Side-chain replacements in a minibinder against a KfrB protein

The target is the KfrB domain-containing protein from Azohydromonas lata.

Target sequence: MRKRLIVMNGHRVLQAEQESEWVNERVEKANGLAPGLYDLFDARPADRIAPTDGVLLMLEDGLVYQQTQAGLVSHELAKFAETPSFGVDGTITYSAEGRAAFQIRNTAPSPAPRKKRR

Starting binder sequence: SPELSDEEVAELMEELERAMEQMIEDLGLSDEARERVRRQFEENREELRHDLRTFGRFAVDVIMDIFKYEARQ

Here is the predicted structure of the unmutated complex.
């Protein structure tokens, strides 16, 4: 069963494909998510090697969905000690033991780097 | 996909408003709830126009499902 998330009009709408039609399963506040269409059925499992940067979209079917610049990535919820916050941009990393951790990205502008002469 | 023209967006906005009014009648909302739904529509008109321009008719269907869900709250 394919699922997608739609963010529109301040809401996030989880849809499932049933009998060739998309049916709403849940409607929740967008909680800061950018408007868009997120095809959850196209998500790729995390490789669990490199840190994964992006906005956490939602939890569904035991998976944490993250929108990265390379596409949508899924992470197993069971790997997190605590459920991460959704609608928040950040980084998911994995320990050597395979435990996932979510770190919220600092959104404050960094100071301009100093120029170096050579 | 190309974004919709201003004329196409206007047509979809009219369709959305008609659908909202039909929903209000179909659900039998109280006078207070009817006024609240209509006010929310007007307050969000520009955001709705943006959604229609970006997603076309698909947005009409999704927005109506949101309206129905919230009307039942």

Every structure and every effect on binding here is a computer prediction, and nothing has been measured.

Problem. The first round makes the replacement Phe67→Tyr in binder helix 3, where the phenylalanine only grazes target Asn9. Would ordering this variant give us a better binder than the parent, our best design so far?

Solution. No, the prediction is an equivalent binder, and the parent stays. The variant cannot be placed reliably on the target, so we cannot say what the added hydroxyl does.

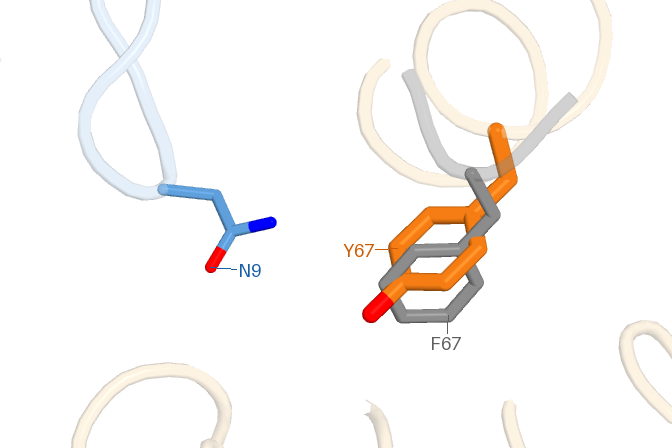
Phe67→Tyr near target Asn9, with the old side chain gray, the new one orange and the target blue. These views use one predicted model apiece and draw its polar contacts as dashes; a bond that most other predictions lack is treated as absent in the text.

Problem. Binder Ile63, also in helix 3, rests against target Met8. Is Ile63→Leu positive, negative or null for affinity?

Solution. Positive, most likely, according to the prediction, and this variant becomes the parent. Leu63 keeps target Met8 and also reaches Asn9, while binder Val62 picks up target Val13. Leucine has the same volume but branches farther from the backbone, which probably lets the helix settle more snugly.

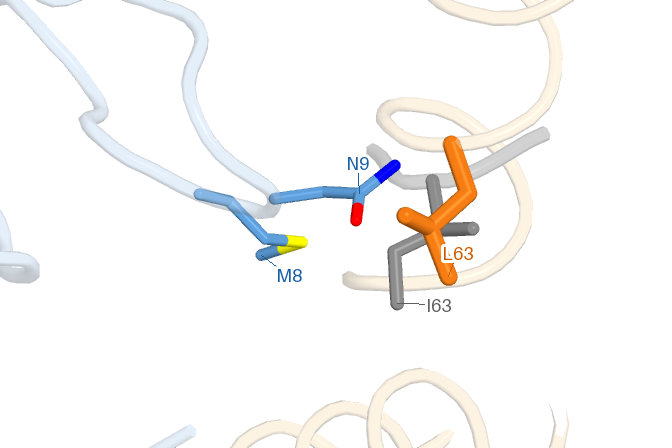
Ile63→Leu with target Met8 and Asn9.

Problem. Binder Leu63 now touches target Met8 and Asn9. Is binding diminished in the Leu63→Phe variant?

Solution. Yes, predicted binding is greatly diminished, so Leu63 stays. No trustworthy arrangement of the complex emerges. A plausible reading is that a space suited to leucine cannot take a larger, rigid ring.

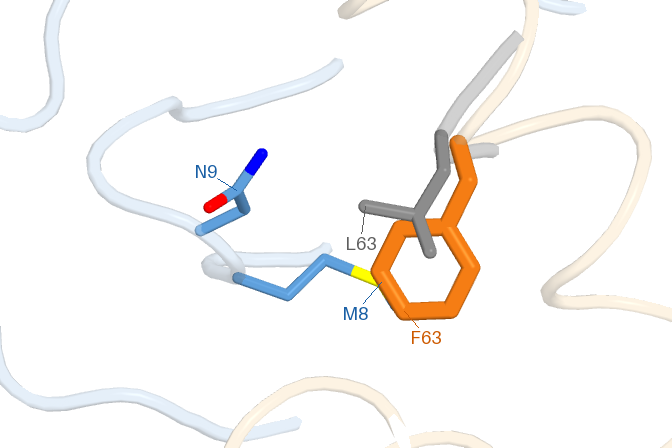
Leu63→Phe with target Met8 and Asn9.

Problem. Farther along helix 3, binder Tyr69 lies against target His11 and Val27. True or false: the Tyr69→Asp variant binds less tightly than the parent.

Solution. True, it is predicted to bind less tightly, and we keep tyrosine. The new contacts are too uncertain to describe, but a short, polar side chain probably cannot cover the surface that the aromatic ring does.

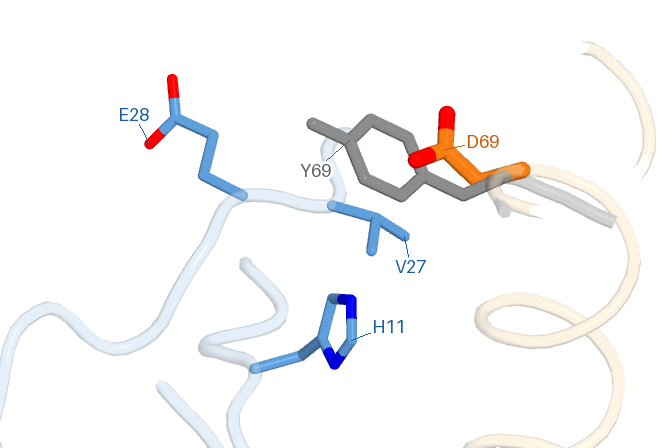
Tyr69→Asp with target His11, Val27 and Glu28.

Problem. Thr54, in binder helix 2, has no consistent contact with the target. Does the Thr54→Met variant gain or lose affinity?

Solution. It gains predicted affinity and becomes the parent. Met54 reaches Lys115 near the target's C-terminus. Lysine carries its charge at the end of a hydrocarbon stem, which may offer the long, nonpolar methionine a surface beyond the reach of threonine.

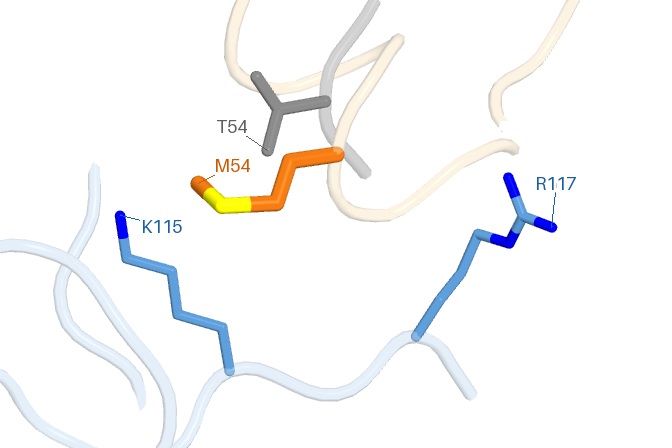
Thr54→Met with target Lys115 and Arg117.

Problem. Glu3 sits in the binder's N-terminal loop, without a lasting partner on the target. Does the binder bind better with Glu3→Ile?

Solution. No, it is computed to bind worse, and Glu3 stays. Ile3 finds no stable partner either, and binder Ile66 loses touch with target Met8. Removing a negative charge might weaken attraction to the target's basic tail, but the local contacts do not explain the result.

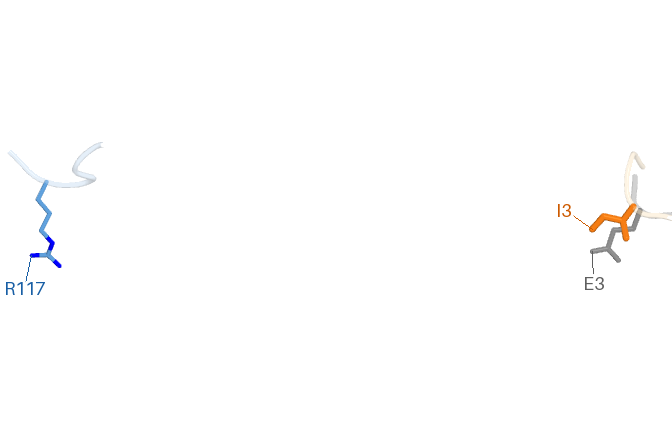
Glu3→Ile with target Arg117.

Problem. Phe58, in binder helix 3, spreads across target strand residues Arg4, Ile6 and Gln15. Would ordering Phe58→Met give us a better binder than we have now?

Solution. Yes, a better binder is predicted, and Met58 is carried forward. Of those partners it keeps only target Ile6, so the contacts alone do not account for the gain. Perhaps a flexible chain fits here with less strain than a ring.

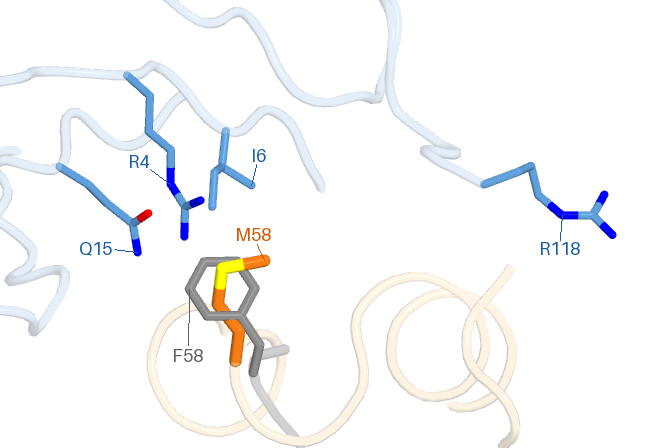
Phe58→Met with target Arg4, Ile6, Gln15 and Arg118.

Problem. Binder Val62, in helix 3, nestles among target Ile6, Met8 and Val13. How would you rate Val62→Ala for affinity: positive, negative or null?

Solution. Negative is the computed verdict, so valine stays. Ala62 touches only target Val13, although binder Met58 now reaches target Arg4. Trimming away valine's methyl groups probably leaves this hydrophobic patch underfilled.

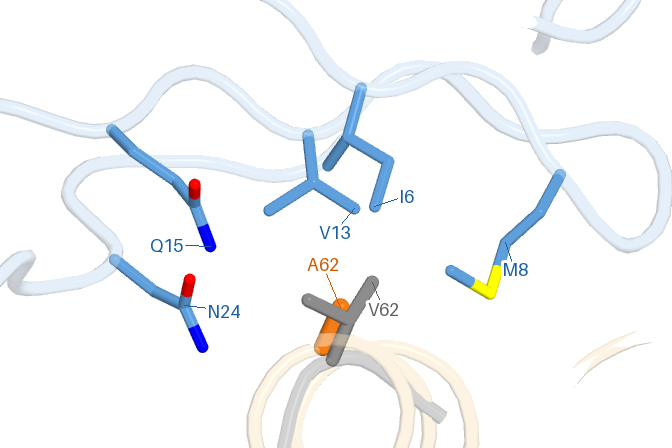
Val62→Ala with target Ile6, Met8, Val13, Gln15 and Asn24.

Problem. One helical turn on, binder Ile66 presses against target Met8, His11 and Val13. Is binding diminished in the Ile66→Leu variant?

Solution. Yes, modelled binding falls sharply, and the parent stands. Leu66 keeps target Val13 but trades Met8 and His11 for Val27, and binder Val62 loses target Ile6. The exchange that helps at position 63 hurts here, suggesting that branching matters even when size and hydrophobicity are matched.

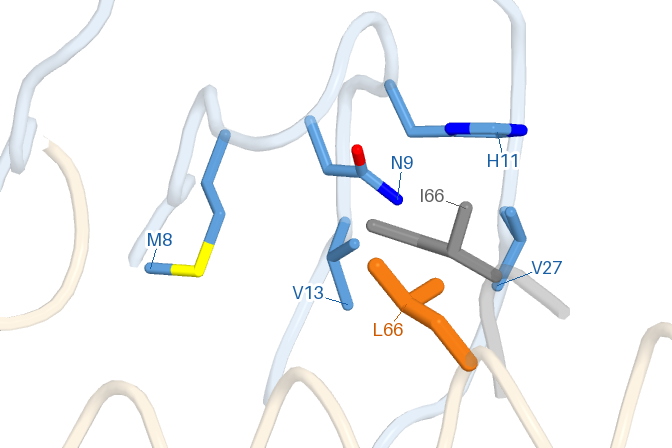
Ile66→Leu with target Met8, Asn9, His11, Val13 and Val27.

Problem. Binder Glu70, late in helix 3, leans on target His11, hydrogen-bonds to it and forms a salt bridge with target Lys29. True or false: the Glu70→Asp variant binds less tightly than the parent.

Solution. False; predicted binding is roughly equal, and Glu70 stays. The shorter aspartate no longer leans on His11 but preserves the hydrogen bond and the salt bridge. Side-chain length seems to matter little here.

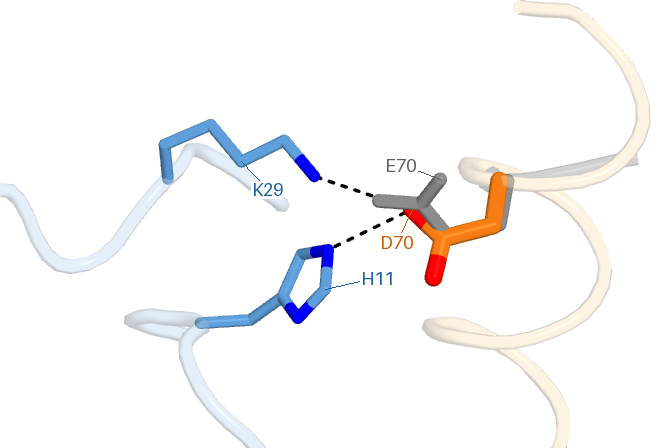
Glu70→Asp with target His11 and Lys29.

Problem. This round returns to binder Tyr69, whose partners are target His11 and Val27. Does the Tyr69→Asn variant gain or lose affinity?

Solution. It is expected to lose affinity and is set aside. Asn69 retains only target Val27, while binder Val62 parts from target Ile6 and binder Ile66 from target Met8. Since neutral asparagine and charged aspartate both do worse, the missing ring is a likelier cause than charge.

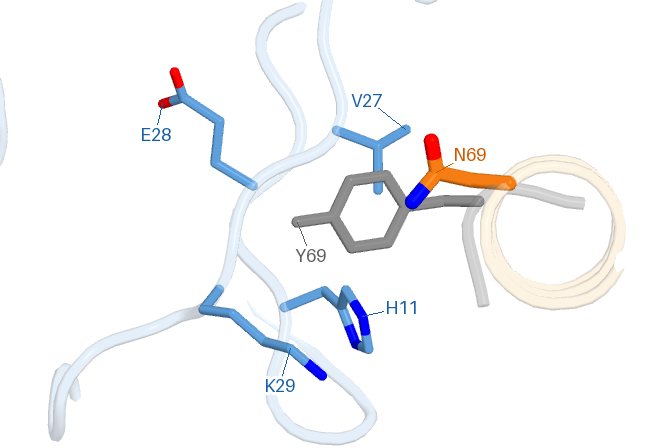
Tyr69→Asn with target His11, Val27, Glu28 and Lys29.

Problem. Ser1, at the tip of the binder's opening loop, just brushes target Arg117 and Arg118. Does the binder bind better with Ser1→Asp?

Solution. No, about the same in the prediction, so the parent is unchanged. An acid could in principle pair with arginine, yet Asp1 forms no persistent contact, possibly because both chain ends are mobile.

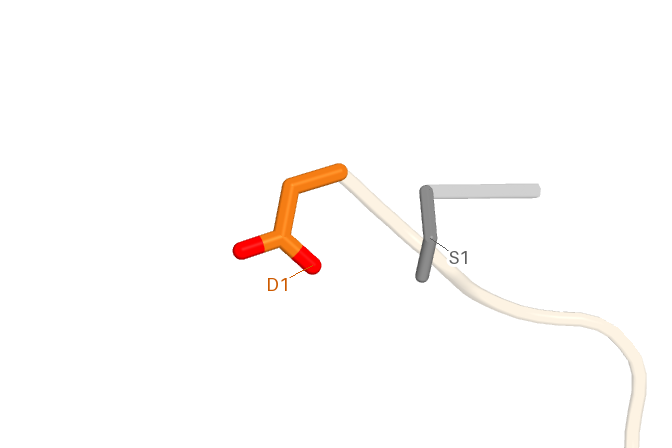
Ser1→Asp, with the old binder overlaid on the new pose and no target residue near enough to draw.

Problem. Consider binder Ile66 again, seated against target Met8, His11 and Val13. Would ordering Ile66→Asn give us a better binder?

Solution. No, a far worse one is predicted, and isoleucine stays. Asn66 touches target His11 and hydrogen-bonds to the backbone of Met8, but gives up the nonpolar contacts with Met8 and Val13. Elsewhere, binder Leu48 gains target Asn9, binder Tyr69 gains target Lys29, and binder Phe55 loses target Gly36. A new hydrogen bond apparently cannot repay the loss of isoleucine's close hydrophobic fit.

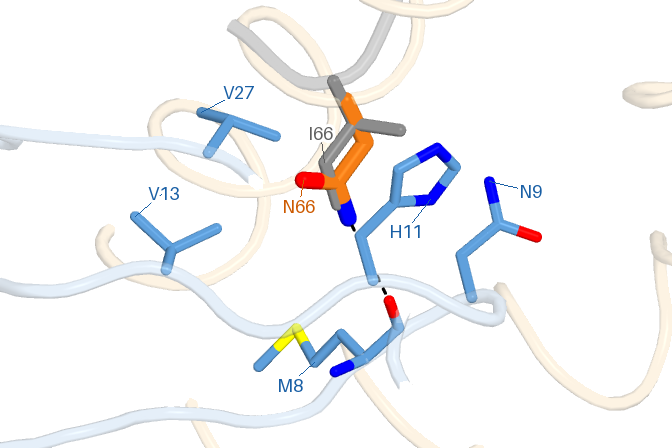
Ile66→Asn with target Met8, Asn9, His11, Val13 and Val27.

Problem. Binder Asp65, in helix 3, sits against target Asn24 and hydrogen-bonds to it. Is Asp65→Ala positive, negative or null for affinity?

Solution. Positive, by prediction, and the variant becomes the parent. Ala65 still touches target Asn24, without the hydrogen bond, and binder Phe55 loses target Gly36. Alanine favors helices and avoids the cost of stripping water from a carboxylate, and either effect could outweigh the lost bond.

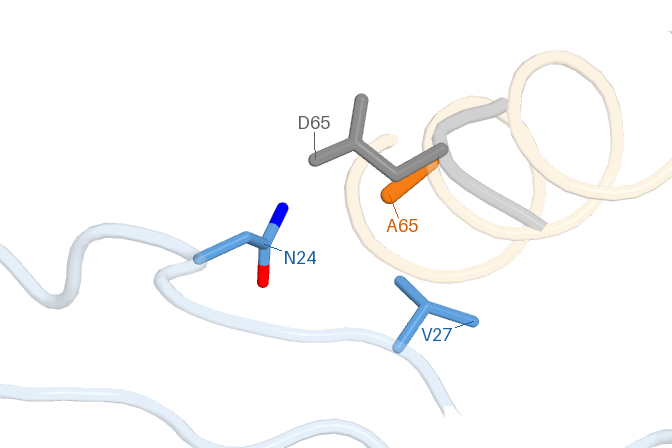
Asp65→Ala with target Asn24 and Val27.

Problem. From helix 2, binder Phe55 contacts target Met8. Is binding diminished in the Phe55→Val variant?

Solution. No, computed binding is essentially undiminished, though with no gain we keep Phe55. Val55 still meets target Met8, while binder Met58 slips off target Ile6. A smaller hydrophobic group seems sufficient at this position.

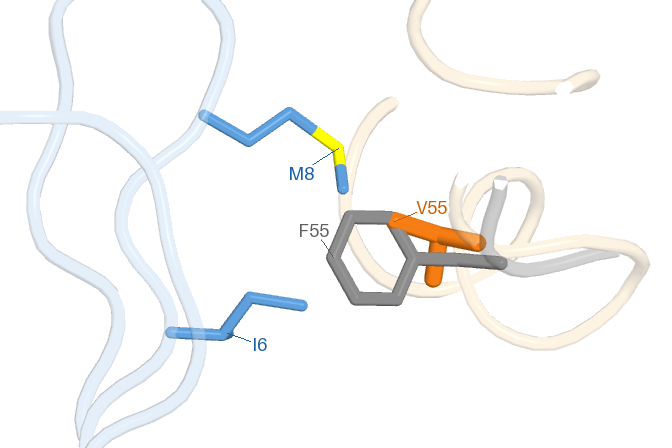
Phe55→Val with target Ile6 and Met8.

Problem. Leu4, in the binder's opening loop, makes no regular contact with the target. True or false: the Leu4→Pro variant binds less tightly than the parent.

Solution. False; the two are predicted to bind about equally, and Leu4 stays. Pro4 is likewise unengaged, though binder Phe55 regains target Gly36. A loop outside the interface can probably absorb proline's backbone restriction.

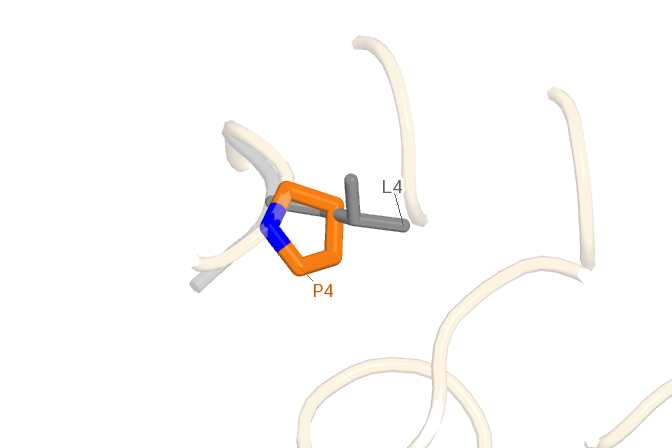
Leu4→Pro, with no target residue near enough to draw.

Problem. Binder Asp61, in helix 3, hydrogen-bonds to target Asn24. Does the Asp61→Asn variant gain or lose affinity?

Solution. Neither; modelled affinity is conserved, and the parent remains. Asn61 also hydrogen-bonds to target Asn24, which suggests that this interaction does not need a negative charge.

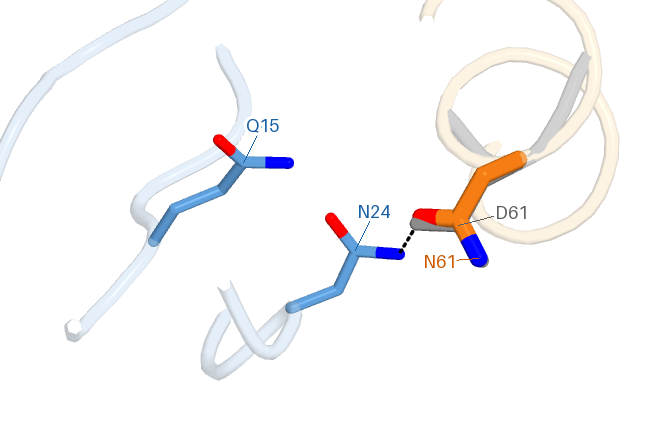
Asp61→Asn with target Gln15 and Asn24.

Problem. Binder Glu70 still rests on and hydrogen-bonds to target His11, and pairs with target Lys29. Does the binder bind better with the charge-reversing replacement Glu70→Lys?

Solution. No, it is predicted to bind about the same, and Glu70 stays. Lys70 lies against target His11 with neither the hydrogen bond nor the salt bridge, and binder Phe55 picks up target Gly36. Those polar links probably add little overall, perhaps because water competes for them.

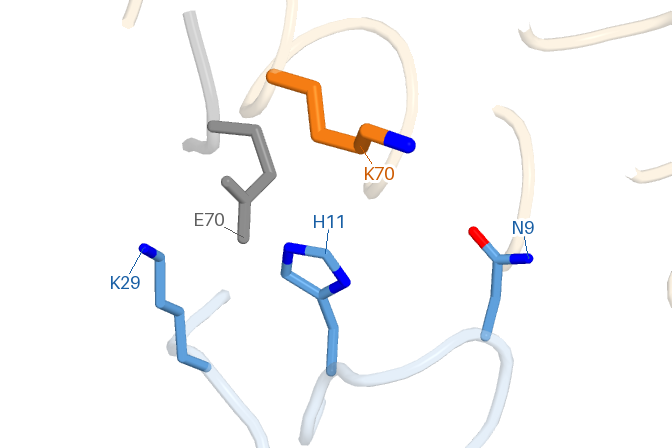
Glu70→Lys with target Asn9, His11 and Lys29.

The best design overall carries Ile63→Leu, Thr54→Met, Phe58→Met and Asp65→Ala. It is predicted to bind far better than the starting binder, and its interface is modelled with confidence.

Final binder sequence: SPELSDEEVAELMEELERAMEQMIEDLGLSDEARERVRRQFEENREELRHDLRMFGRMAVDVLMAIFKYEARQ

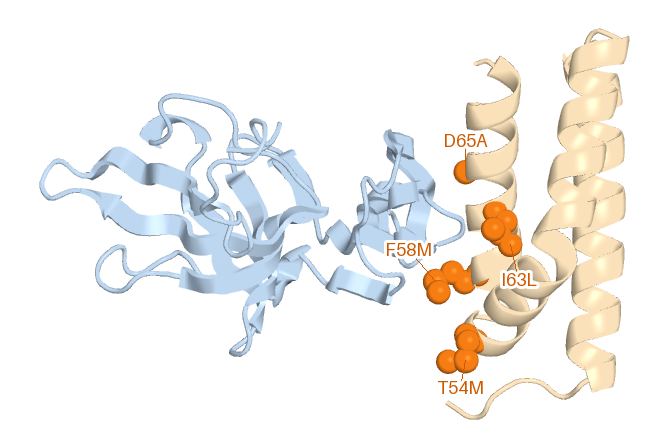
The final complex, with the target pale blue, the binder pale orange and the side chains that differ from the start as orange spheres.

What, then, does this target want? The predictions favor a helix that lays well-fitted nonpolar side chains across the target's strands, around Ile6, Met8, His11 and Val13. On the binder, that means valine at 62, leucine at 63 and isoleucine at 66, flanked by methionine at 58 and a tyrosine at 69 that covers target His11 and Val27. Binder Asp51, Phe55 and Ala59 also surround target Met8, with valine serving about as well at 55. Methionine is favored at 54, although its contact with target Lys115 is not among those seen in the final interface.

Polar links appear more negotiable. The predictions prefer alanine to aspartate at binder position 65, accept a neutral amide at 61 and tolerate either charge at 70. They disfavor shrinking Val62, putting a ring at 63, changing the branching or polarity of Ile66, trading Tyr69 for a small polar residue and, for less clear reasons, replacing Glu3 with isoleucine.